The surface this nanobody covers is a helical patch of acidic and hydrophobic side chains, together with the proline-rich loop that follows it, on a Cro/Cl family transcriptional regulator from Burkholderiales.

Target sequence: MTNKTANQFIDAFGGTTAVARLLNIKAPSVHGWRGESRTVYDIPEDKLIRLAPMAEARGIATRKELRPDDWHLIWPELAPQEAPIPVETTPPCAHHIER

Starting nanobody: EVQLVESGGGLVQPGGSLTLSCAASGFTIIDSSMAWYRQAPGKKRELVAYITSSGGIKYMKSVKGRFTISRDNAKNSVYLQMNSLRAEDTAVYYCAAFDLERKILYWGQGTLVTVSS

Here is the predicted structure of the unmutated complex.
Amino acid sequence: MTNKTANQFIDAFGGTTAVARLLNIKAPSVHGWRGESRTVYDIPEDKLIRLAPMAEARGIATRKELRPDDWHLIWPELAPQEAPIPVETTPPCAHHIER
Amino acid sequence: EVQLVESGGGLVQPGGSLTLSCAASGFTIIDSSMAWYRQAPGKKRELVAYITSSGGIKYMKSVKGRFTISRDNAKNSVYLQMNSLRAEDTAVYYCAAFDLERKILYWGQGTLVTVSS
């Protein structure tokens, strides 16, 4: 988990307008996530998931710390992986680690 | 050895239903997060639904209300009930498990679902 507030997280991206542009949504929506007692986890889940790879690329927060309970399902490329012993066919494995 | 074996795929008409099954062996699913992914031709594999070891459930938006993920710990199996199927649901569906003890993600071989008239 991270101890960042919603304000700290948004400001690390460059502020309300910058986040709104990144998500292609209106700035008042992003402004509504801000507040003295708001944490990063008060940001809407779908928006936080979309911002997480960009936050990691910018050194703001990691995807694992933003989604501690399900990062391994949302971004399976971050988990150690083991193919099953083949029974009949091999599945296509063309995954990139990049979002 | 760990295995995940999907079954239940096939050809179905739009509006129809299918139930996919994933039988796990070599580990118990009680301590695992279980998920279904799908990959349509020419597209990236995408998460469809998951159920965490703690009981959290999530669906992608396009399937919410039509698909239901469930687990049966006694049969060591996970299921995906797919209703109101659409042509855009056509894909190879993969079961995956994240074993919390080993901290490794395991994949099944996939089962093909074709939605076509």
């Amino acid at each position: 988990m991270t101890n960042k507030t919603a304000n700290q997280f948004i400001d690390a991206f460059g502020g309300t307008t910058a986040v709104a542009r990144l998500l292609n949504i209106k700035a008042p929506s992003v402004h509504g996530w801000r507040g003295e007692s708001r944490t990063v986890y008060d940001i809407p889940e779908d928006k936080l998931i979309r911002l997480a790879p960009m936050a990691e690329a910018r050194g703001i927060a990691t995807r694992k710390e933003l989604r501690p309970d399900d990062w391994h399902l949302i971004w399976p490329e971050l988990a150690p992986q083991e193919a099953p012993i083949p029974v009949e066919t091999t599945p296509p494995c063309a995954h990139h680690i990049e979002r | 050895e760990v295995q995940l074996v999907e079954s239940g795929g096939g050809l179905v008409q739009p509006g129809g239903s299918l139930t996919l099954s994933c039988a796990a062996s070599g580990f118990t699913i009680i301590d695992s997060s279980m998920a279904w992914y799908r990959q349509a031709p020419g597209k990236k594999r995408e998460l469809v639904a998951y159920i965490t070891s703690s009981g959290g459930i999530k669906y992608m938006k396009s399937v919410k209300g039509r698909f239901t993920i469930s687990r049966d710990n006694a049969k060591n199996s996970v299921y995906l009930q797919m209703n109101s199927l659409r042509a855009e649901d056509t894909a190879v569906y993969y079961c995956a498990a994240f074993d919390l003890e080993r901290k490794i993600l395991y994949w099944g071989q996939g089962t093909l679902v074709t939605v076509s008239s």

All structures and outcomes here are computed rather than measured, with each change judged by how a model rates the predicted interface. Residues are numbered sequentially along each chain, not by an antibody scheme. Each step is made on the reference, the best design so far, and compared with it.

What does I104R do in CDR3, where the isoleucine lies against target P80, Q81 and E82?

Result: Predicted binding is essentially unchanged, and the reference stays. In a shifted pose, the arginine still meets P80, hydrogen-bonds to the Q81 backbone and forms a salt bridge with E82. These polar links may only make up for the packing lost.

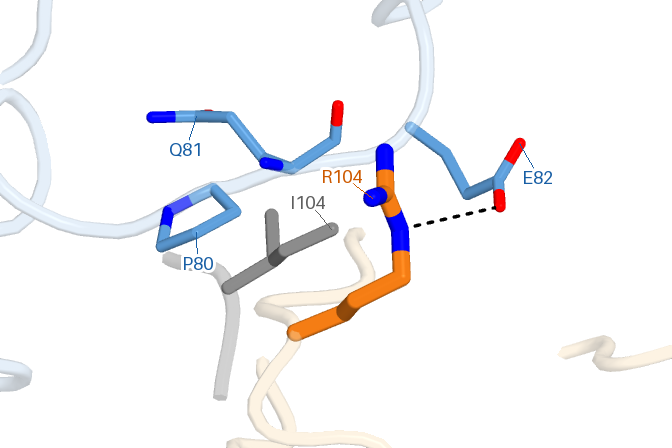
I104R beside target P80, Q81 and E82, with the old side chain gray, the new one orange and target residues blue. In every panel, a dashed line is a polar contact in that particular model; the description keeps to bonds found in a majority of the models.

What about K103I+I104N, which replaces that isoleucine along with a CDR3 lysine that grazes target P80?

Result: The pair ranks lower and is dropped. The model cannot place this variant with confidence, and neither change can be blamed alone.

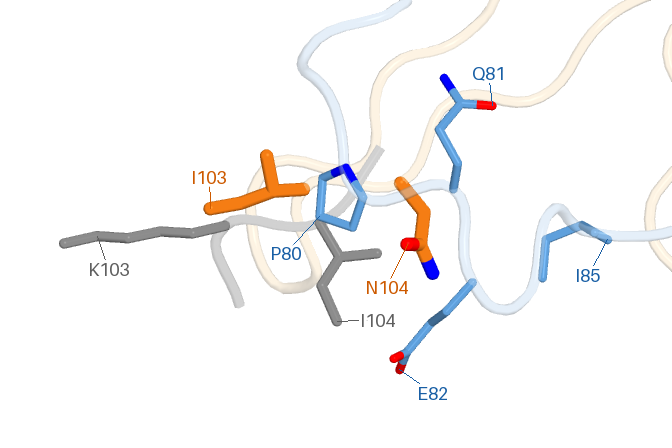
K103I+I104N near target P80, Q81, E82 and I85.

How does L105W fare, given that this CDR3 leucine rests on target P76 and Q81 while its backbone hydrogen-bonds to those of P80 and E82?

Result: The variant is expected to be a far weaker binder and is set aside. No reliable pose emerges, perhaps because tryptophan is too bulky to let the two backbones pair.

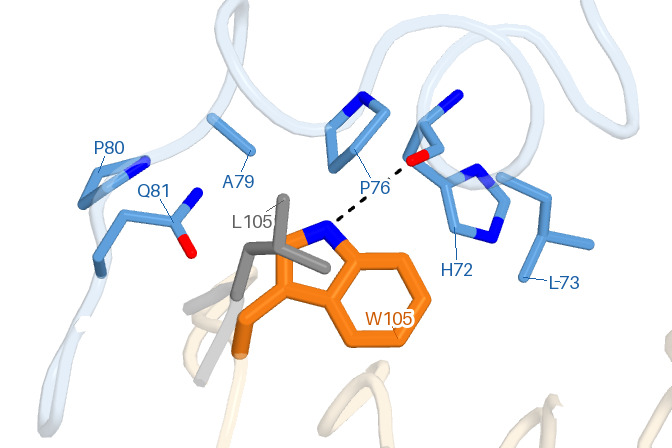
L105W with target P76, P80 and Q81.

What if L105T puts a small, polar side chain in place of the same leucine?

Result: It ranks about level, so leucine stays. The binder shifts, the threonine only brushes target P80 and Q81, and binder I104 and W107 each lose a loop contact. New packing of binder L47 on target I74 and binder L100 on target H72 may compensate.

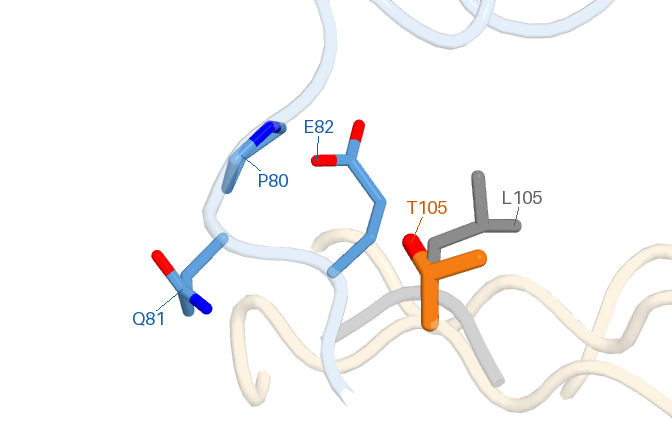
L105T near target P80, Q81 and E82, with the old binder overlaid on the new pose.

What follows from Y106T, at a CDR3 tyrosine that leans on target E82?

Result: By the model, the variant is about as likely to bind, and the reference stands. Threonine hydrogen-bonds to E82 in an altered pose. Binder R102 gains a salt bridge to the same glutamate while binder F98 leaves target A79, apparently an even trade.

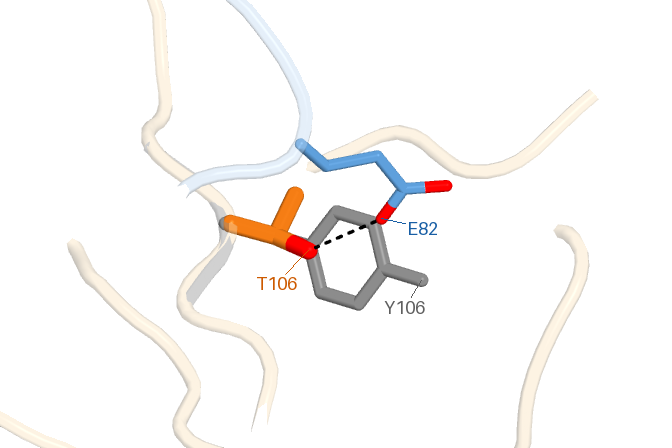
Y106T beside target E82, with the old binder overlaid on the new pose.

How does K103M+Y106K compare, replacing the lysine that skims target P80 and the tyrosine against target E82?

Result: Predicted binding holds steady, and neither change is kept. The pose moves, with the methionine against target W71 and the new lysine in a salt bridge with E82, while binder L105 loses target Q81. Once again, a variant that pairs a charge with E82 brings no net gain.

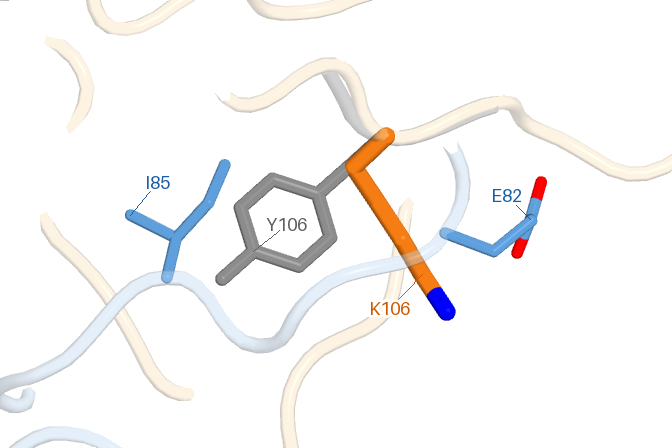
Y106K near target E82 and I85, with the old binder overlaid on the new pose.

What happens with A35M, at a CDR1 alanine in faint contact with target L73?

Result: The design ranks far lower and is discarded. Its pose is uncertain, but a plausible reading is that the space beside L73 cannot hold a methionine.

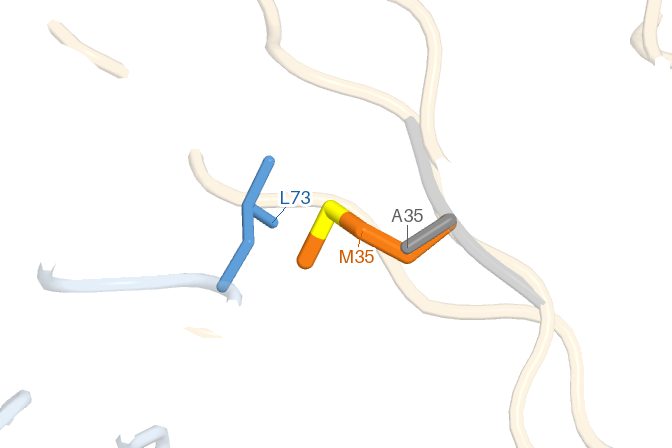
A35M beside target L73, with the variant overlaid on the earlier design's pose.

What comes of K58R, where the CDR2 lysine forms a salt bridge with target E45?

Result: Predicted binding is improved, and this becomes the reference. Arginine keeps the salt bridge and also packs against target E45 and I49. Its broad, flat end probably adds enough contact to outweigh the nearby positive charge of target R67.

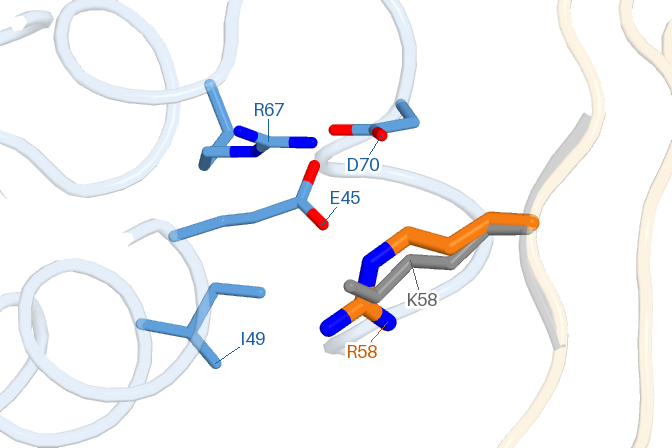
K58R among target E45, I49, R67 and D70, with the old binder overlaid on the new pose.

With R58 in the binder, what does L105Y do at the leucine seated on target P76 and Q81?

Result: The model makes binding much less likely and offers no dependable pose, so leucine remains. Together with the tryptophan variant, this suggests that large rings do not fit here.

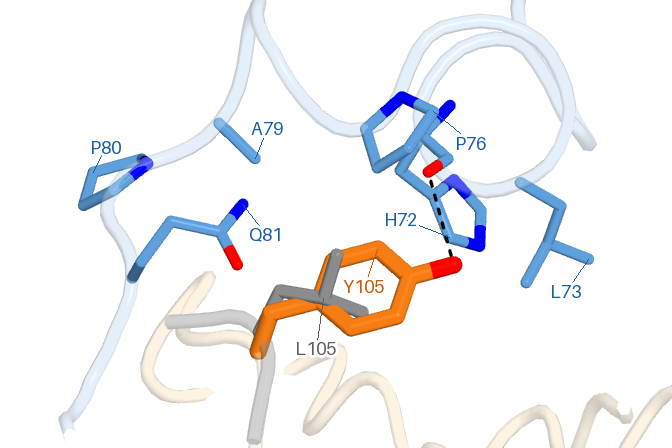
L105Y with target P76, P80 and Q81.

How about S33N+F98Y, where the CDR1 serine hydrogen-bonds to target H72 and touches L73, and the CDR3 phenylalanine lies against target H72 and A79?

Result: This design is expected to be a stronger binder, and both changes carry forward. Asparagine keeps the serine's contacts, tyrosine holds H72 but leaves A79, and binder W107 regains packing on target P76. A better fit around H72 is possible, but the contacts give no clear explanation and neither change can be credited alone.

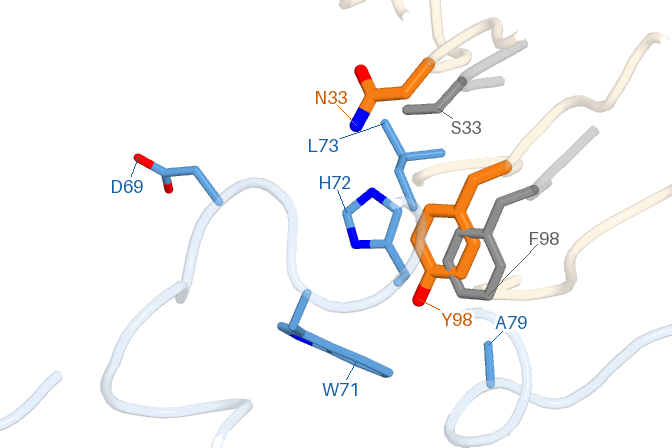
S33N+F98Y around target H72, L73 and A79.

What is the effect of G56K, at a CDR2 glycine with no consistent target contact?

Result: It ranks higher and joins the reference. The lysine reaches target E45, giving it a second salt bridge alongside that from binder R58. The attraction seems to outweigh repulsion from target R67 close by.

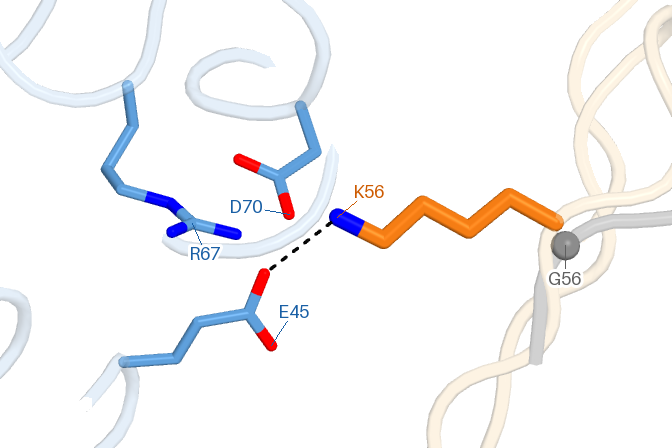
G56K near target E45, R67 and D70.

How does L105T behave in this reference, where the leucine still sits on target P76 and Q81?

Result: Predicted binding is reduced, and the change is left out. The backbone hydrogen bonds to target P80 and E82 survive, but the side-chain packing goes. As the pose shifts, binder K56 loses target E45, although binder K61 pairs with target D46. The compensating packing seen earlier does not appear, which may explain the different outcome.

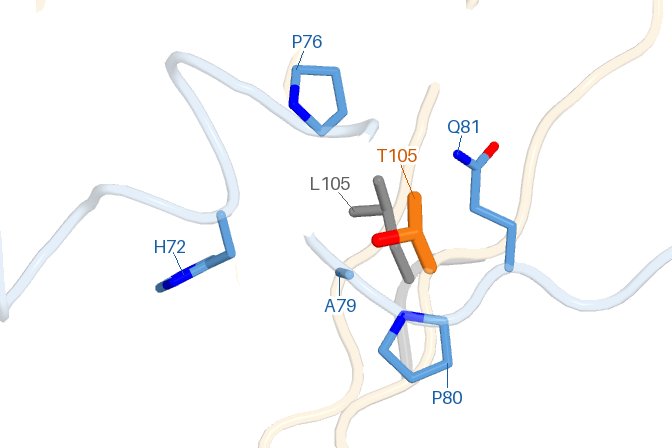
L105T with target P76, P80 and Q81.

What does M34L do, at a CDR1 methionine that has no lasting contact with the target?

Result: The ranking is much the same, and methionine is retained. The pose shifts and binder R58 moves away from target R67, but leucine does not engage the target either, which probably accounts for the tie.

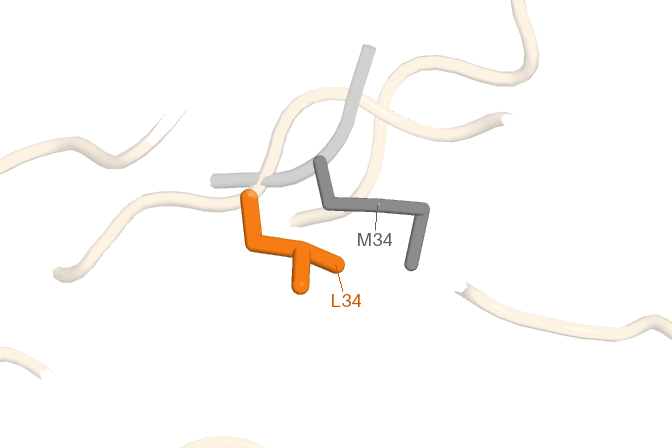
M34L, with no target residue near enough to be drawn.

And D31N, which neutralizes a CDR1 aspartate that lacks a regular partner on the target?

Result: Predicted binding is about unchanged, so the reference holds. Asparagine finds no partner either, suggesting that this charge matters little to the interface.

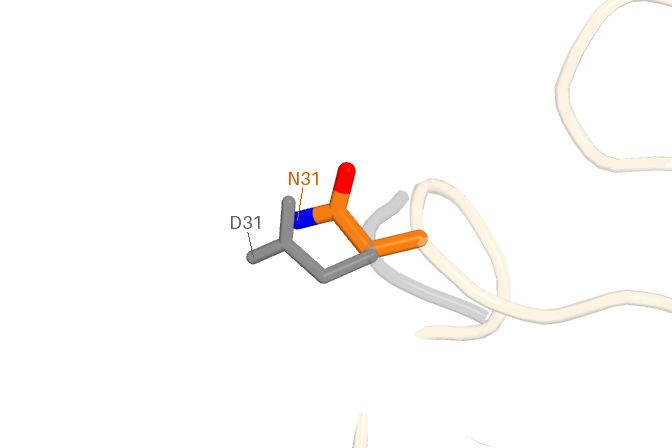
D31N, with no target residue within drawing range.

What does I104E bring, at the isoleucine now lying along target Q81 and E82?

Result: A weaker binder is expected, and isoleucine stays. The glutamate makes only glancing contact with target P80 and E82 in a shifted pose, though binder Y98 picks up target A79. Since arginine was tolerated earlier, the likely cost is lost packing combined with a negative charge beside E82.

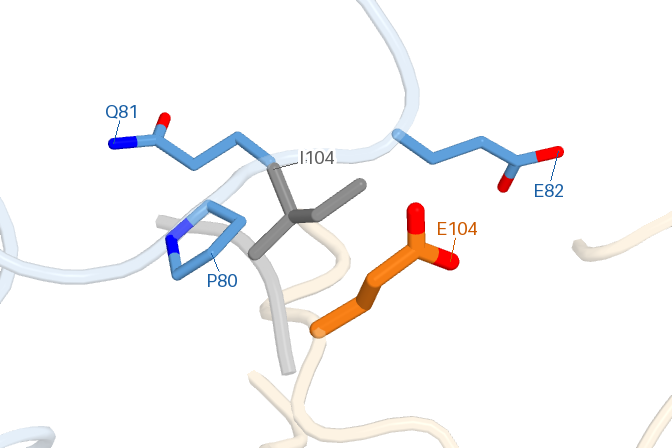
I104E beside target P80, Q81 and E82.

How does N33V turn out, where the asparagine hydrogen-bonds to target H72 and rests on L73?

Result: It ranks far below the reference and is not adopted. Valine keeps the L73 contact but cannot form the hydrogen bond, the pose moves, and binder K56 loses its salt bridge to target E45. Serine and asparagine both bond to H72, so that link probably helps hold the binder in position.

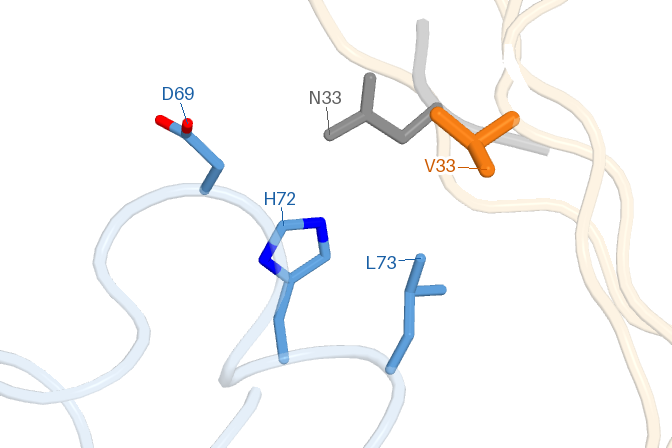
N33V near target D69, H72 and L73.

The best design of the series carries S33N+G56K+K58R+F98Y. It ranks far higher than the start, and its interface is predicted with confidence.

Final nanobody: EVQLVESGGGLVQPGGSLTLSCAASGFTIIDSNMAWYRQAPGKKRELVAYITSSGKIRYMKSVKGRFTISRDNAKNSVYLQMNSLRAEDTAVYYCAAYDLERKILYWGQGTLVTVSS

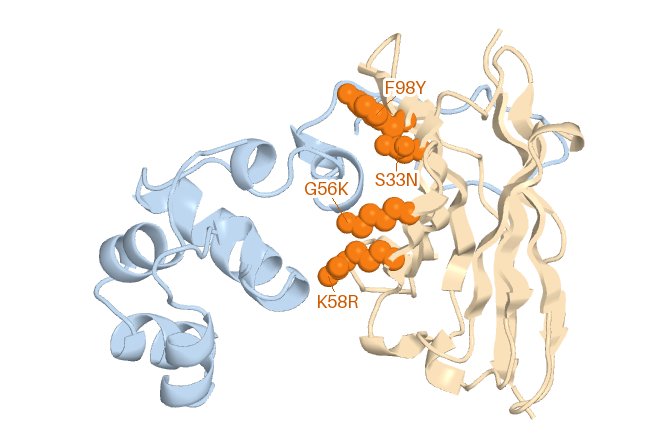
The whole final complex, with the target pale blue, the binder pale orange and side chains that differ from the start as orange spheres.

Against this target, the predictions favor a binder that holds the helical patch and the following loop together. At target H72 and L73, they favor a hydrogen-bonding side chain at binder position 33 and an aromatic ring at 98, with asparagine and tyrosine the best pair tried. Binder Y37 and Y50, never varied, add hydrogen bonds to the target's L73 backbone and to D70. Facing target E45, positive side chains in CDR2 do best: lysine at 56 and arginine at 58.

Along the target loop, binder L105 supplies both packing and backbone pairing, flanked by I104, Y106 and W107. Positions 104 and 106 tolerate some substitutions, but variants with positive charge there show no predicted gain. The changes to avoid, by the model, are a large ring at 105, a long side chain such as methionine at 35 and loss of the hydrogen bond at 33. Glutamate at 104 and, in the final design, threonine at 105 carry smaller predicted costs.